# A minibinder against Pseudomonas thioredoxin

The target, thioredoxin from an unclassified Pseudomonas: MPLIPVHGLSDLRELLESTRRQHPSLLLVGSQQWPPCVELQPKIALLATVLPEIRFYAFNVDDYEEDFLHIPLMELFSARQIKYLPSQVLLPCNGEARVISTANVQEIEQELADMH

The starting binder, 68 residues long: MRRLSAATRRRIRELARRFRAVARDLGMEARLRVRRADPESNIVVIDIEFRWPGHNLWFRGRSVLRNR

Co-folded model of the target and the binder:
């Protein structure tokens, strides 16, 4: 299953602010212009194929929508403590989003195994 | 050069304040510049540049305001 792209600030905010979800999920935040993100993405895509119960989303900071609102995006990242690229946001079925900032796929896999 | 209205100046100051605050919160290197492309234009361009912590790439954004 491919990563589900998240387009736009409105959809990103809704994803990050919800505390009840049908599926445990992971949001990958990155850039195609930053080599650690480029190297991580295919590894996460592989995890998505072997963990079908988890929904995998991707937000690319390079992408812009009609309302290119860098300041509000940065404000959302600050409010959610997304301070590094790449970052992973764990989205449990019940509970707050939790950010981990690692390029290590084994750490990400362990965090997903511990997530409900 | 066409003069900026009080409302336009206030919007510019608000954007600059928000940008500087969030850049500080995120630990980013950040720059903001306000310019007019043409002295007779009512178009104000706000260029921002920022760099994520630990990155060597600058990202650039642009906001355009109309002077009323």
């Amino acid at each position: 299953m491919p990563l589900i792209p998240v387009h736009g600030l409105s959809d990103l905010r809704e994803l990050l602010e919800s505390t009840r979800r049908q599926h445990p999920s992971l949001l990958l935040v990155g850039s195609q212009q930053w080599p650690p993100c480029v190297e991580l993405q295919p590894k996460i895509a592989l995890l998505a194929t072997v963990l079908p119960e988890i929904r995998f989303y991707a937000f690319n900071v390079d992408d812009y929508e009609e309302d290119f609102l860098h300041i509000p995006l940065m404000e959302l990242f600050s409010a959610r403590q997304i301070k590094y690229l790449p970052s992973q946001v764990l989205l449990p079925c019940n509970g707050e989003a939790r950010v981990i900032s690692t390029a290590n796929v084994q750490e990400i896999e362990q965090e997903l195994a511990d997530m409900h | 050069m066409r003069r900026l209205s009080a409302a336009t100046r206030r919007r510019i100051r608000e954007l600059a304040r928000r940008f500087r605050a969030v850049a500080r919160d995120l630990g980013m290197e950040a720059r903001l510049r306000v310019r007019r492309a043409d002295p007779e234009s009512n178009i104000v361009v706000i260029d921002i540049e920022f760099r994520w912590p630990g990155h060597n790439l600058w990202f650039r954004g642009r906001s355009v305001l109309r002077n009323r």

The site combines target helix residues, including I71, M74, E75 and F77, with loop residues such as Q33, W34, L69, H70 and L85. The binder meets it with its first helix, its second and third strands, and the loop between those strands. All structures and binding effects described here are computed predictions, and none has been measured.

## The strands and their neighbors

Problem: Binder L57, on the third strand, rests against target Q33. What does L57V do?

Solution: The mutant ranks higher, and L57V is kept. Valine still meets Q33, while binder I48 and S63 gain contact with target L69. Valine's preference for strands may help settle the sheet.

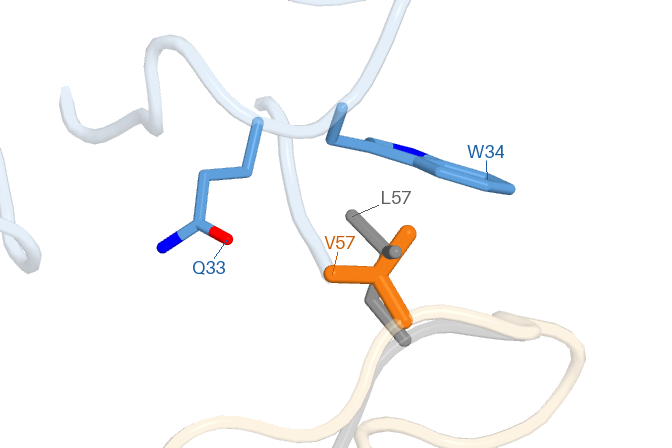
L57V near target Q33 and W34, with the old side chain gray, the new one orange and target residues blue. Throughout, dashed lines are the polar contacts of just the one model drawn; only those that persist from model to model count as bonds in the text.

Problem: Binder W52, on the second strand, lies against target V61, F77, Y84 and L85. How does W52Y fare?

Solution: It ranks lower and is dropped. Tyrosine reaches only target K83 and L85, and binder I48 loses target L69. The smaller ring probably cannot span this largely hydrophobic patch.

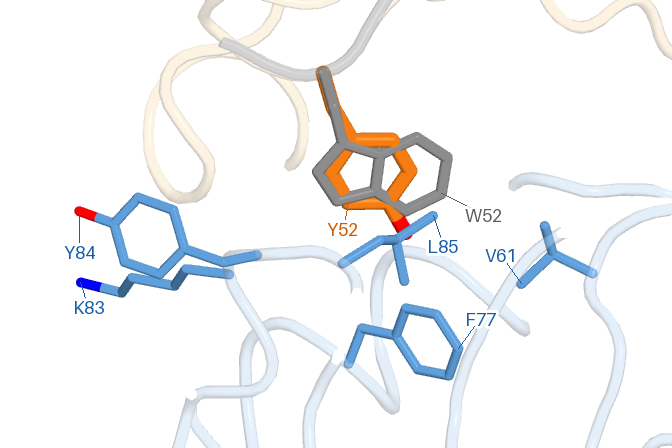
W52Y with target V61, F77, K83, Y84 and L85.

Problem: Binder R18, on the helix, touches target I71 and forms a salt bridge with E75. Binder G54 and R62 only graze target W34 and L69, respectively. What follows from R18F/G54N/R62H?

Solution: This mutant ranks far lower, and its placement on the target is too uncertain to read contacts. Phenylalanine cannot form the salt bridge, a plausible cost, but any of the changes could contribute.

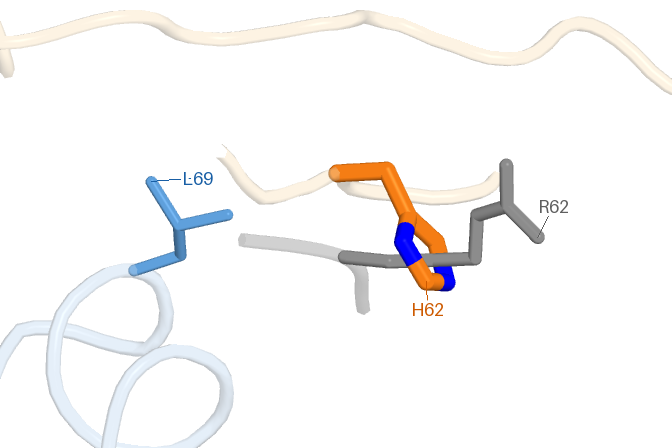
R62H beside target L69.

Problem: Binder I48, on the second strand, leans on target L69. What happens with I48T?

Solution: The design ranks higher, so I48T joins L57V. Threonine keeps the L69 contact and retains a branched shape suited to strands, but the contacts do not explain the gain.

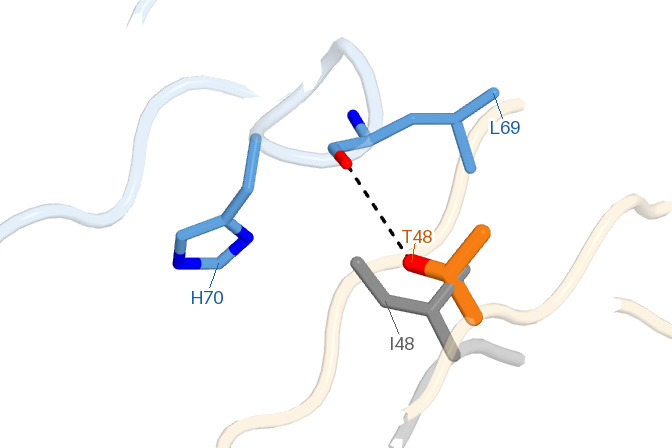
I48T near target L69 and H70.

Problem: Binder R60, on the third strand, just brushes target H70. How does R60F compare with the best design so far?

Solution: It ranks lower, although hydrogen bonds appear from binder D25 to target S78 and from binder S63 to the target F68 backbone. The ring hardly reaches H70 either, so it may simply leave a hydrophobic group exposed.

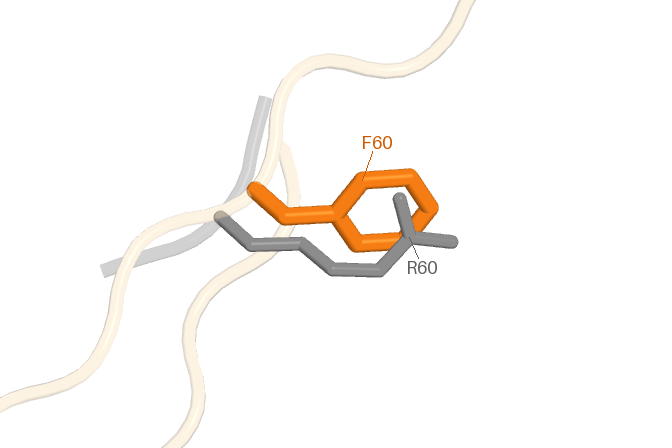
R60F, with no target residue close enough to be drawn.

## The helix face and the loop

Problem: Binder F19, on the helix, sits against target I71 and M74, while binder R62 skims target F68 and L69. What about F19W/R62Q?

Solution: The pair ranks lower. Tryptophan adds target H70, and glutamine grazes target D67. Despite some gains elsewhere, binder I46 and T48 lose target L69, and binder W52 loses target Y84. The larger ring may displace the sheet, though its effect cannot be separated from R62Q.

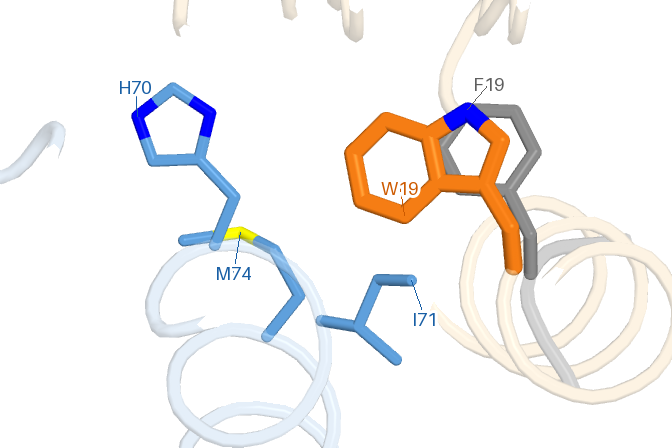
F19W with target H70, I71 and M74.

Problem: Binder L26, on the helix, contacts target M74, F77, S78 and K83. In the loop, binder H55 hydrogen-bonds to target W34 and touches L85, while binder G61 lightly meets target L69 and H70. Where does L26S/H55I/G61E land?

Solution: It ranks far lower. Serine only brushes M74 and S78, and isoleucine keeps its neighbors but loses the hydrogen bond. Glutamate gains hydrogen bonds to H70 and the L69 backbone, which apparently cannot offset the losses or the cost of confining a charge.

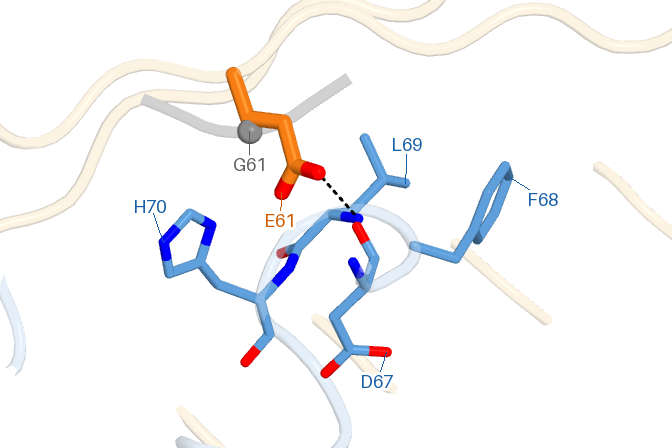
G61E beside target D67, F68, L69 and H70.

Problem: Binder F19 covers target I71 and M74, and binder W52 covers target V61, F77, Y84 and L85. What is the effect of F19H/W52Y?

Solution: The mutant ranks far lower. Histidine retains only I71, tyrosine loses V61 and F77, and binder I46 leaves target L69. A new hydrogen bond links the binder G61 backbone to target H70, but making both rings smaller and more polar probably uncovers too much hydrophobic surface.

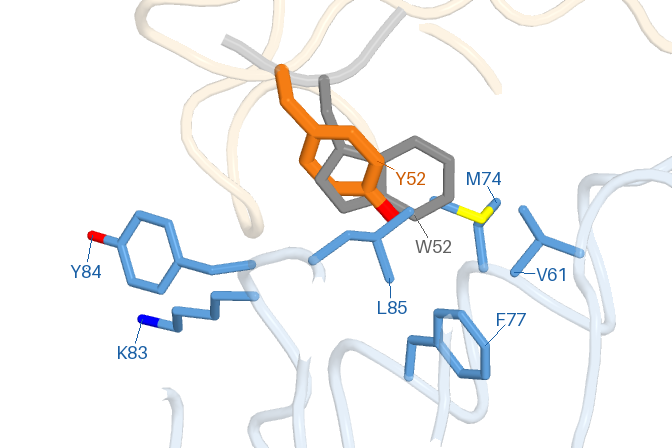
W52Y amid target V61, M74, F77, K83, Y84 and L85.

Problem: Binder W52 has those same partners in the best design so far. What does W52Y do alone, now that T48 is present?

Solution: Again it ranks lower. Tyrosine holds target F77 and L85 but gives up V61 and Y84, and binder I46 and T48 lose target L69. Incomplete coverage remains the likely reason.

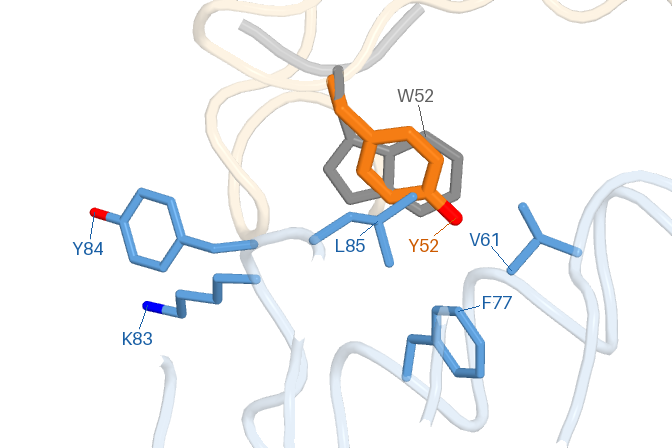
W52Y facing target V61, F77, K83, Y84 and L85.

Problem: Binder H55 bonds to target W34 and touches L85. On the third strand, binder W58 has no lasting partner, and binder F59 meets target S31, V61 and D62. How does H55Q/W58T/F59L fare?

Solution: It ranks higher, and all three changes carry forward. Q55 lies against W34 and L85 and hydrogen-bonds to the L85 backbone. The T58 backbone bonds to target Q33, and L59 meets target V61 and H70. Binder W52 also bonds to the target K83 backbone, and binder D25 to target S78. These bonds may secure the fit, though no single change can take the credit.

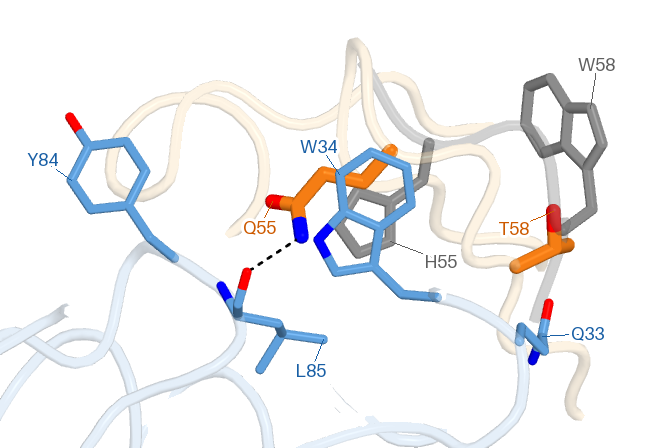
H55Q and W58T with target Q33, W34, Y84 and L85.

Problem: Binder R18 pairs with target E75 and touches I71, and binder V22 rests on target M74 and E75. Binder V57 now nestles among target S31, Q33, W34 and L85. What comes of R18N/V22A/V57F?

Solution: This design ranks far lower, with no reliable bound arrangement. A lost charge, a reduced hydrophobic contact and crowding at position 57 are all possible causes.

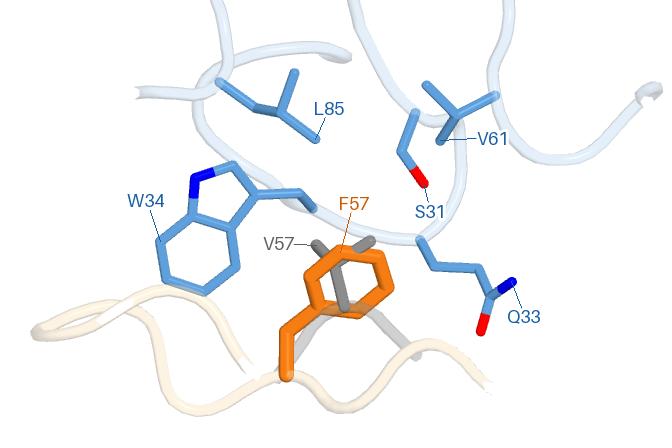
V57F among target S31, Q33, W34, V61 and L85.

Problem: Binder L15, on the helix, grazes target L69 and I71. Binder Q55 touches target W34 and bonds to the L85 backbone. What does L15R/Q55A do?

Solution: It ranks far lower. Arginine reaches I71, but alanine keeps only W34. Binder I46 and T48 also lose target L69, and binder F50 loses target H70. The missing hydrogen bond or the new charge near hydrophobic residues could be responsible.

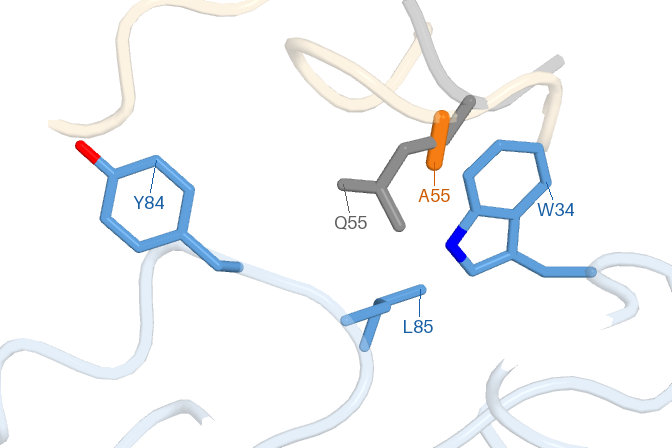
Q55A near target W34, Y84 and L85.

Problem: Binder L26 fits against target M74, F77, S78 and K83. What happens with L26H?

Solution: The mutant ranks lower. Histidine keeps these partners except K83, and its flat, polar ring probably suits methionine and phenylalanine less well than leucine does.

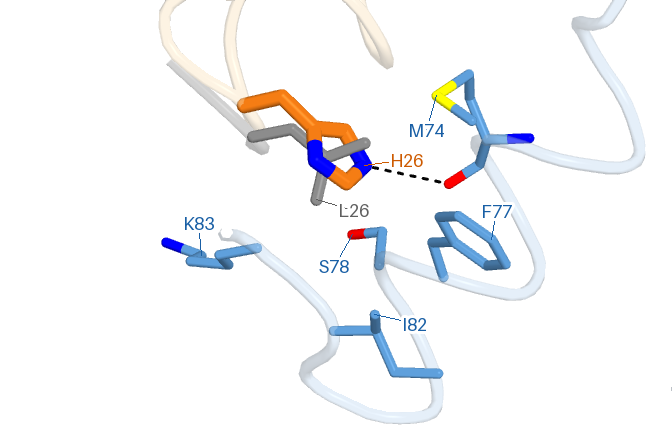
L26H with target M74, F77, S78, I82 and K83.

## The L69 edge and outlying positions

Problem: Binder A7, on the helix, has no regular partner, and binder S63, on the third strand, touches target L69. Binder W52 meets target V61, M74, F77 and L85 and bonds to the K83 backbone. How does A7R/W52Y/S63A compare?

Solution: It ranks about the same and is not adopted. R7 stays clear of the target, A63 keeps L69, and tyrosine retains only L85, while binder L59 gains target M74. Since W52Y alone ranks lower in earlier designs, another change may be compensating.

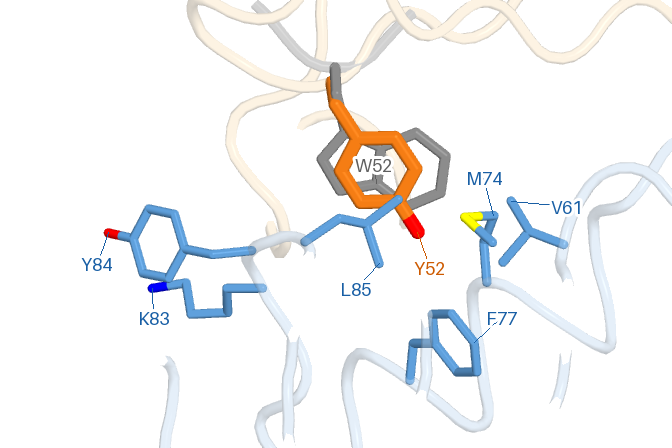
W52Y beside target V61, M74, F77, K83, Y84 and L85.

Problem: Binder A30, on the first strand, makes no consistent target contact, while binder S63 touches target L69. What about A30G/S63A?

Solution: The pair ranks higher and becomes part of the best design so far. G30 stays off the target and A63 keeps L69, so the contacts offer no explanation. A methyl group may suit leucine better than a hydroxyl does, but neither change is tested alone.

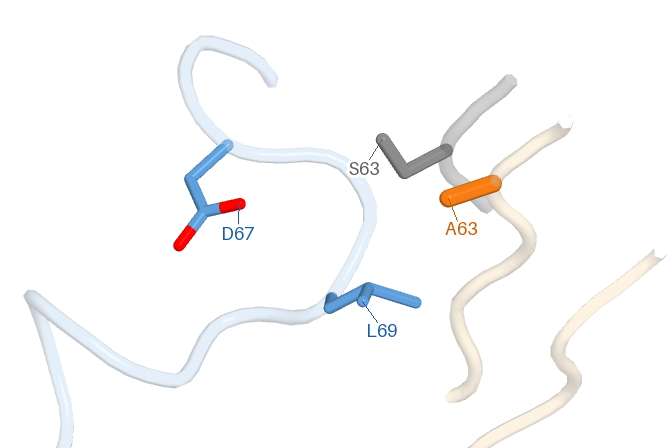
S63A near target D67 and L69.

Problem: Binder A23, on the helix, has no stable contact with the target. What does A23V do?

Solution: The ranking is essentially unchanged, and alanine stays. Binder T48 gains a hydrogen bond to the target L69 backbone, but valine itself finds no partner, which may explain the indifference.

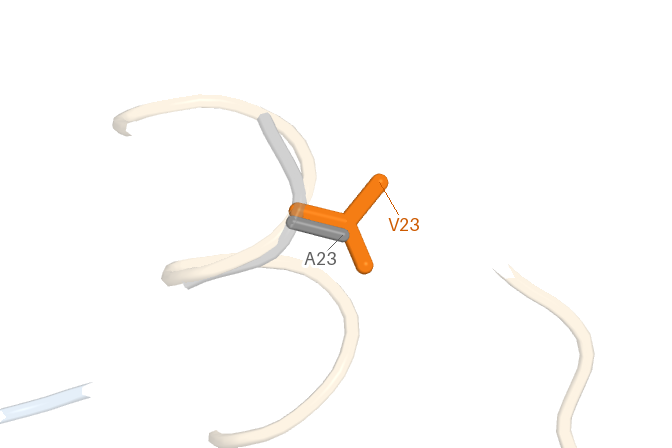
A23V, with no target residue near enough to show.

Problem: Binder A6 and I12, on the helix, lie off the interface, while binder W52 spans target V61, M74, F77 and L85 and bonds to K83. Where does A6P/I12V/W52Y land?

Solution: It ranks lower. P6 and V12 remain off the target, and tyrosine again keeps only L85, though binder L15 and L59 gain target I71 and M74, respectively. Losing tryptophan is the likely cost, but the helix changes may also matter.

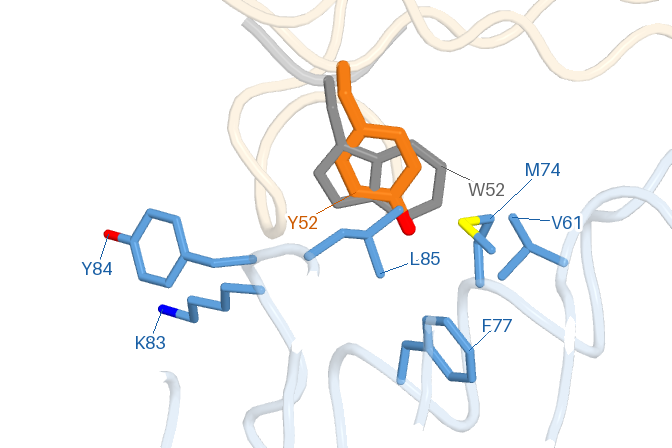
W52Y near target V61, M74, F77, K83, Y84 and L85.

Problem: Binder A63 sits against target L69. What follows from A63V?

Solution: The mutant ranks far lower. Valine only skims target F68, and binder T48 loses L69. The backbone hydrogen bond between binder R62 and target F68 disappears, as does the bond from binder D25 to target S78. A branched side chain probably pries open a spot that accommodates serine or alanine.

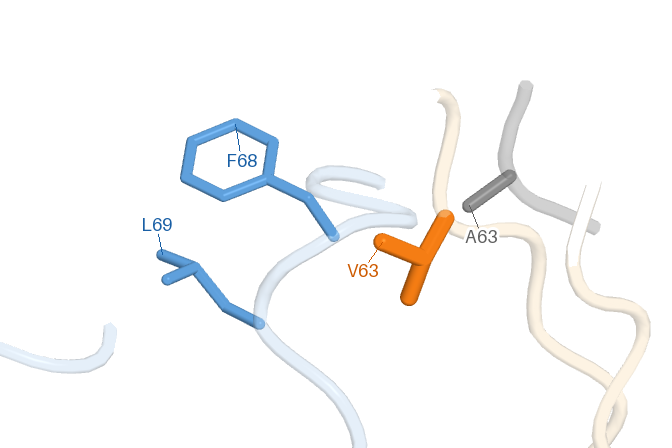
A63V beside target F68 and L69.

Problem: Binder R11, on the helix, has no persistent target partner. How does R11L fare?

Solution: It ranks about level and is set aside. Leucine finds no partner either, so this position appears to contribute little.

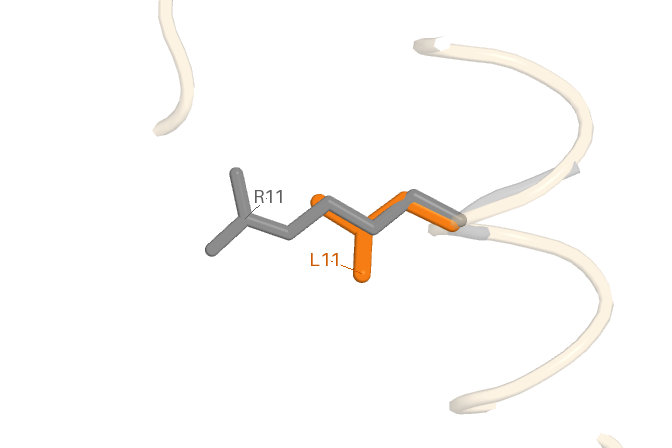
R11L, with no target residue within drawing range.

## The whole interface

The best design overall carries A30G/I48T/H55Q/L57V/W58T/F59L/S63A. It ranks far higher than the start, and its interface is predicted with confidence.

Its sequence: MRRLSAATRRRIRELARRFRAVARDLGMEGRLRVRRADPESNIVVIDTEFRWPGQNVTLRGRAVLRNR

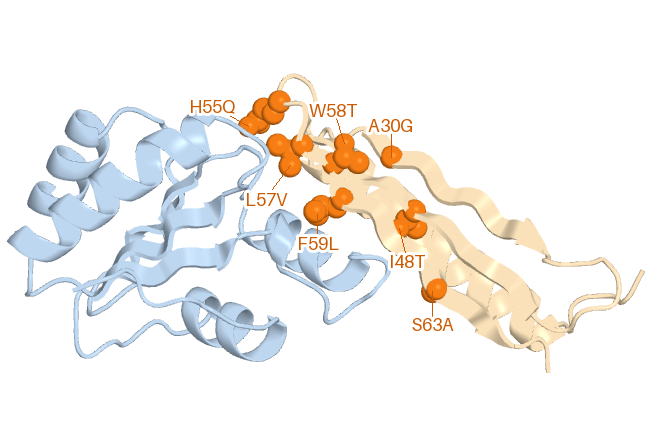
The final complex, with the target pale blue, the binder pale orange and side chains that differ from the start as orange spheres.

The predictions favor hydrophobic cover over target I71, M74, F77 and L85, supplied by binder F19, V22, L26, F50 and W52. Single changes support leucine over histidine at 26 and tryptophan over tyrosine at 52. Alongside, binder R18 offers a positive charge to target E75, although it is only ever replaced together with other residues.

Around target Q33, W34 and L85, the favored binder has a compact valine at 57 and a hydrogen-bonding glutamine at 55, with L59 against target V61 and H70. At target L69, the predictions favor threonine over isoleucine at binder 48 and a small residue at 63, leaving room for the backbone bond between binder R62 and target F68.

They argue against branching at binder 63, an aromatic ring with little to touch at 60, and smaller or more polar side chains over the hydrophobic patch.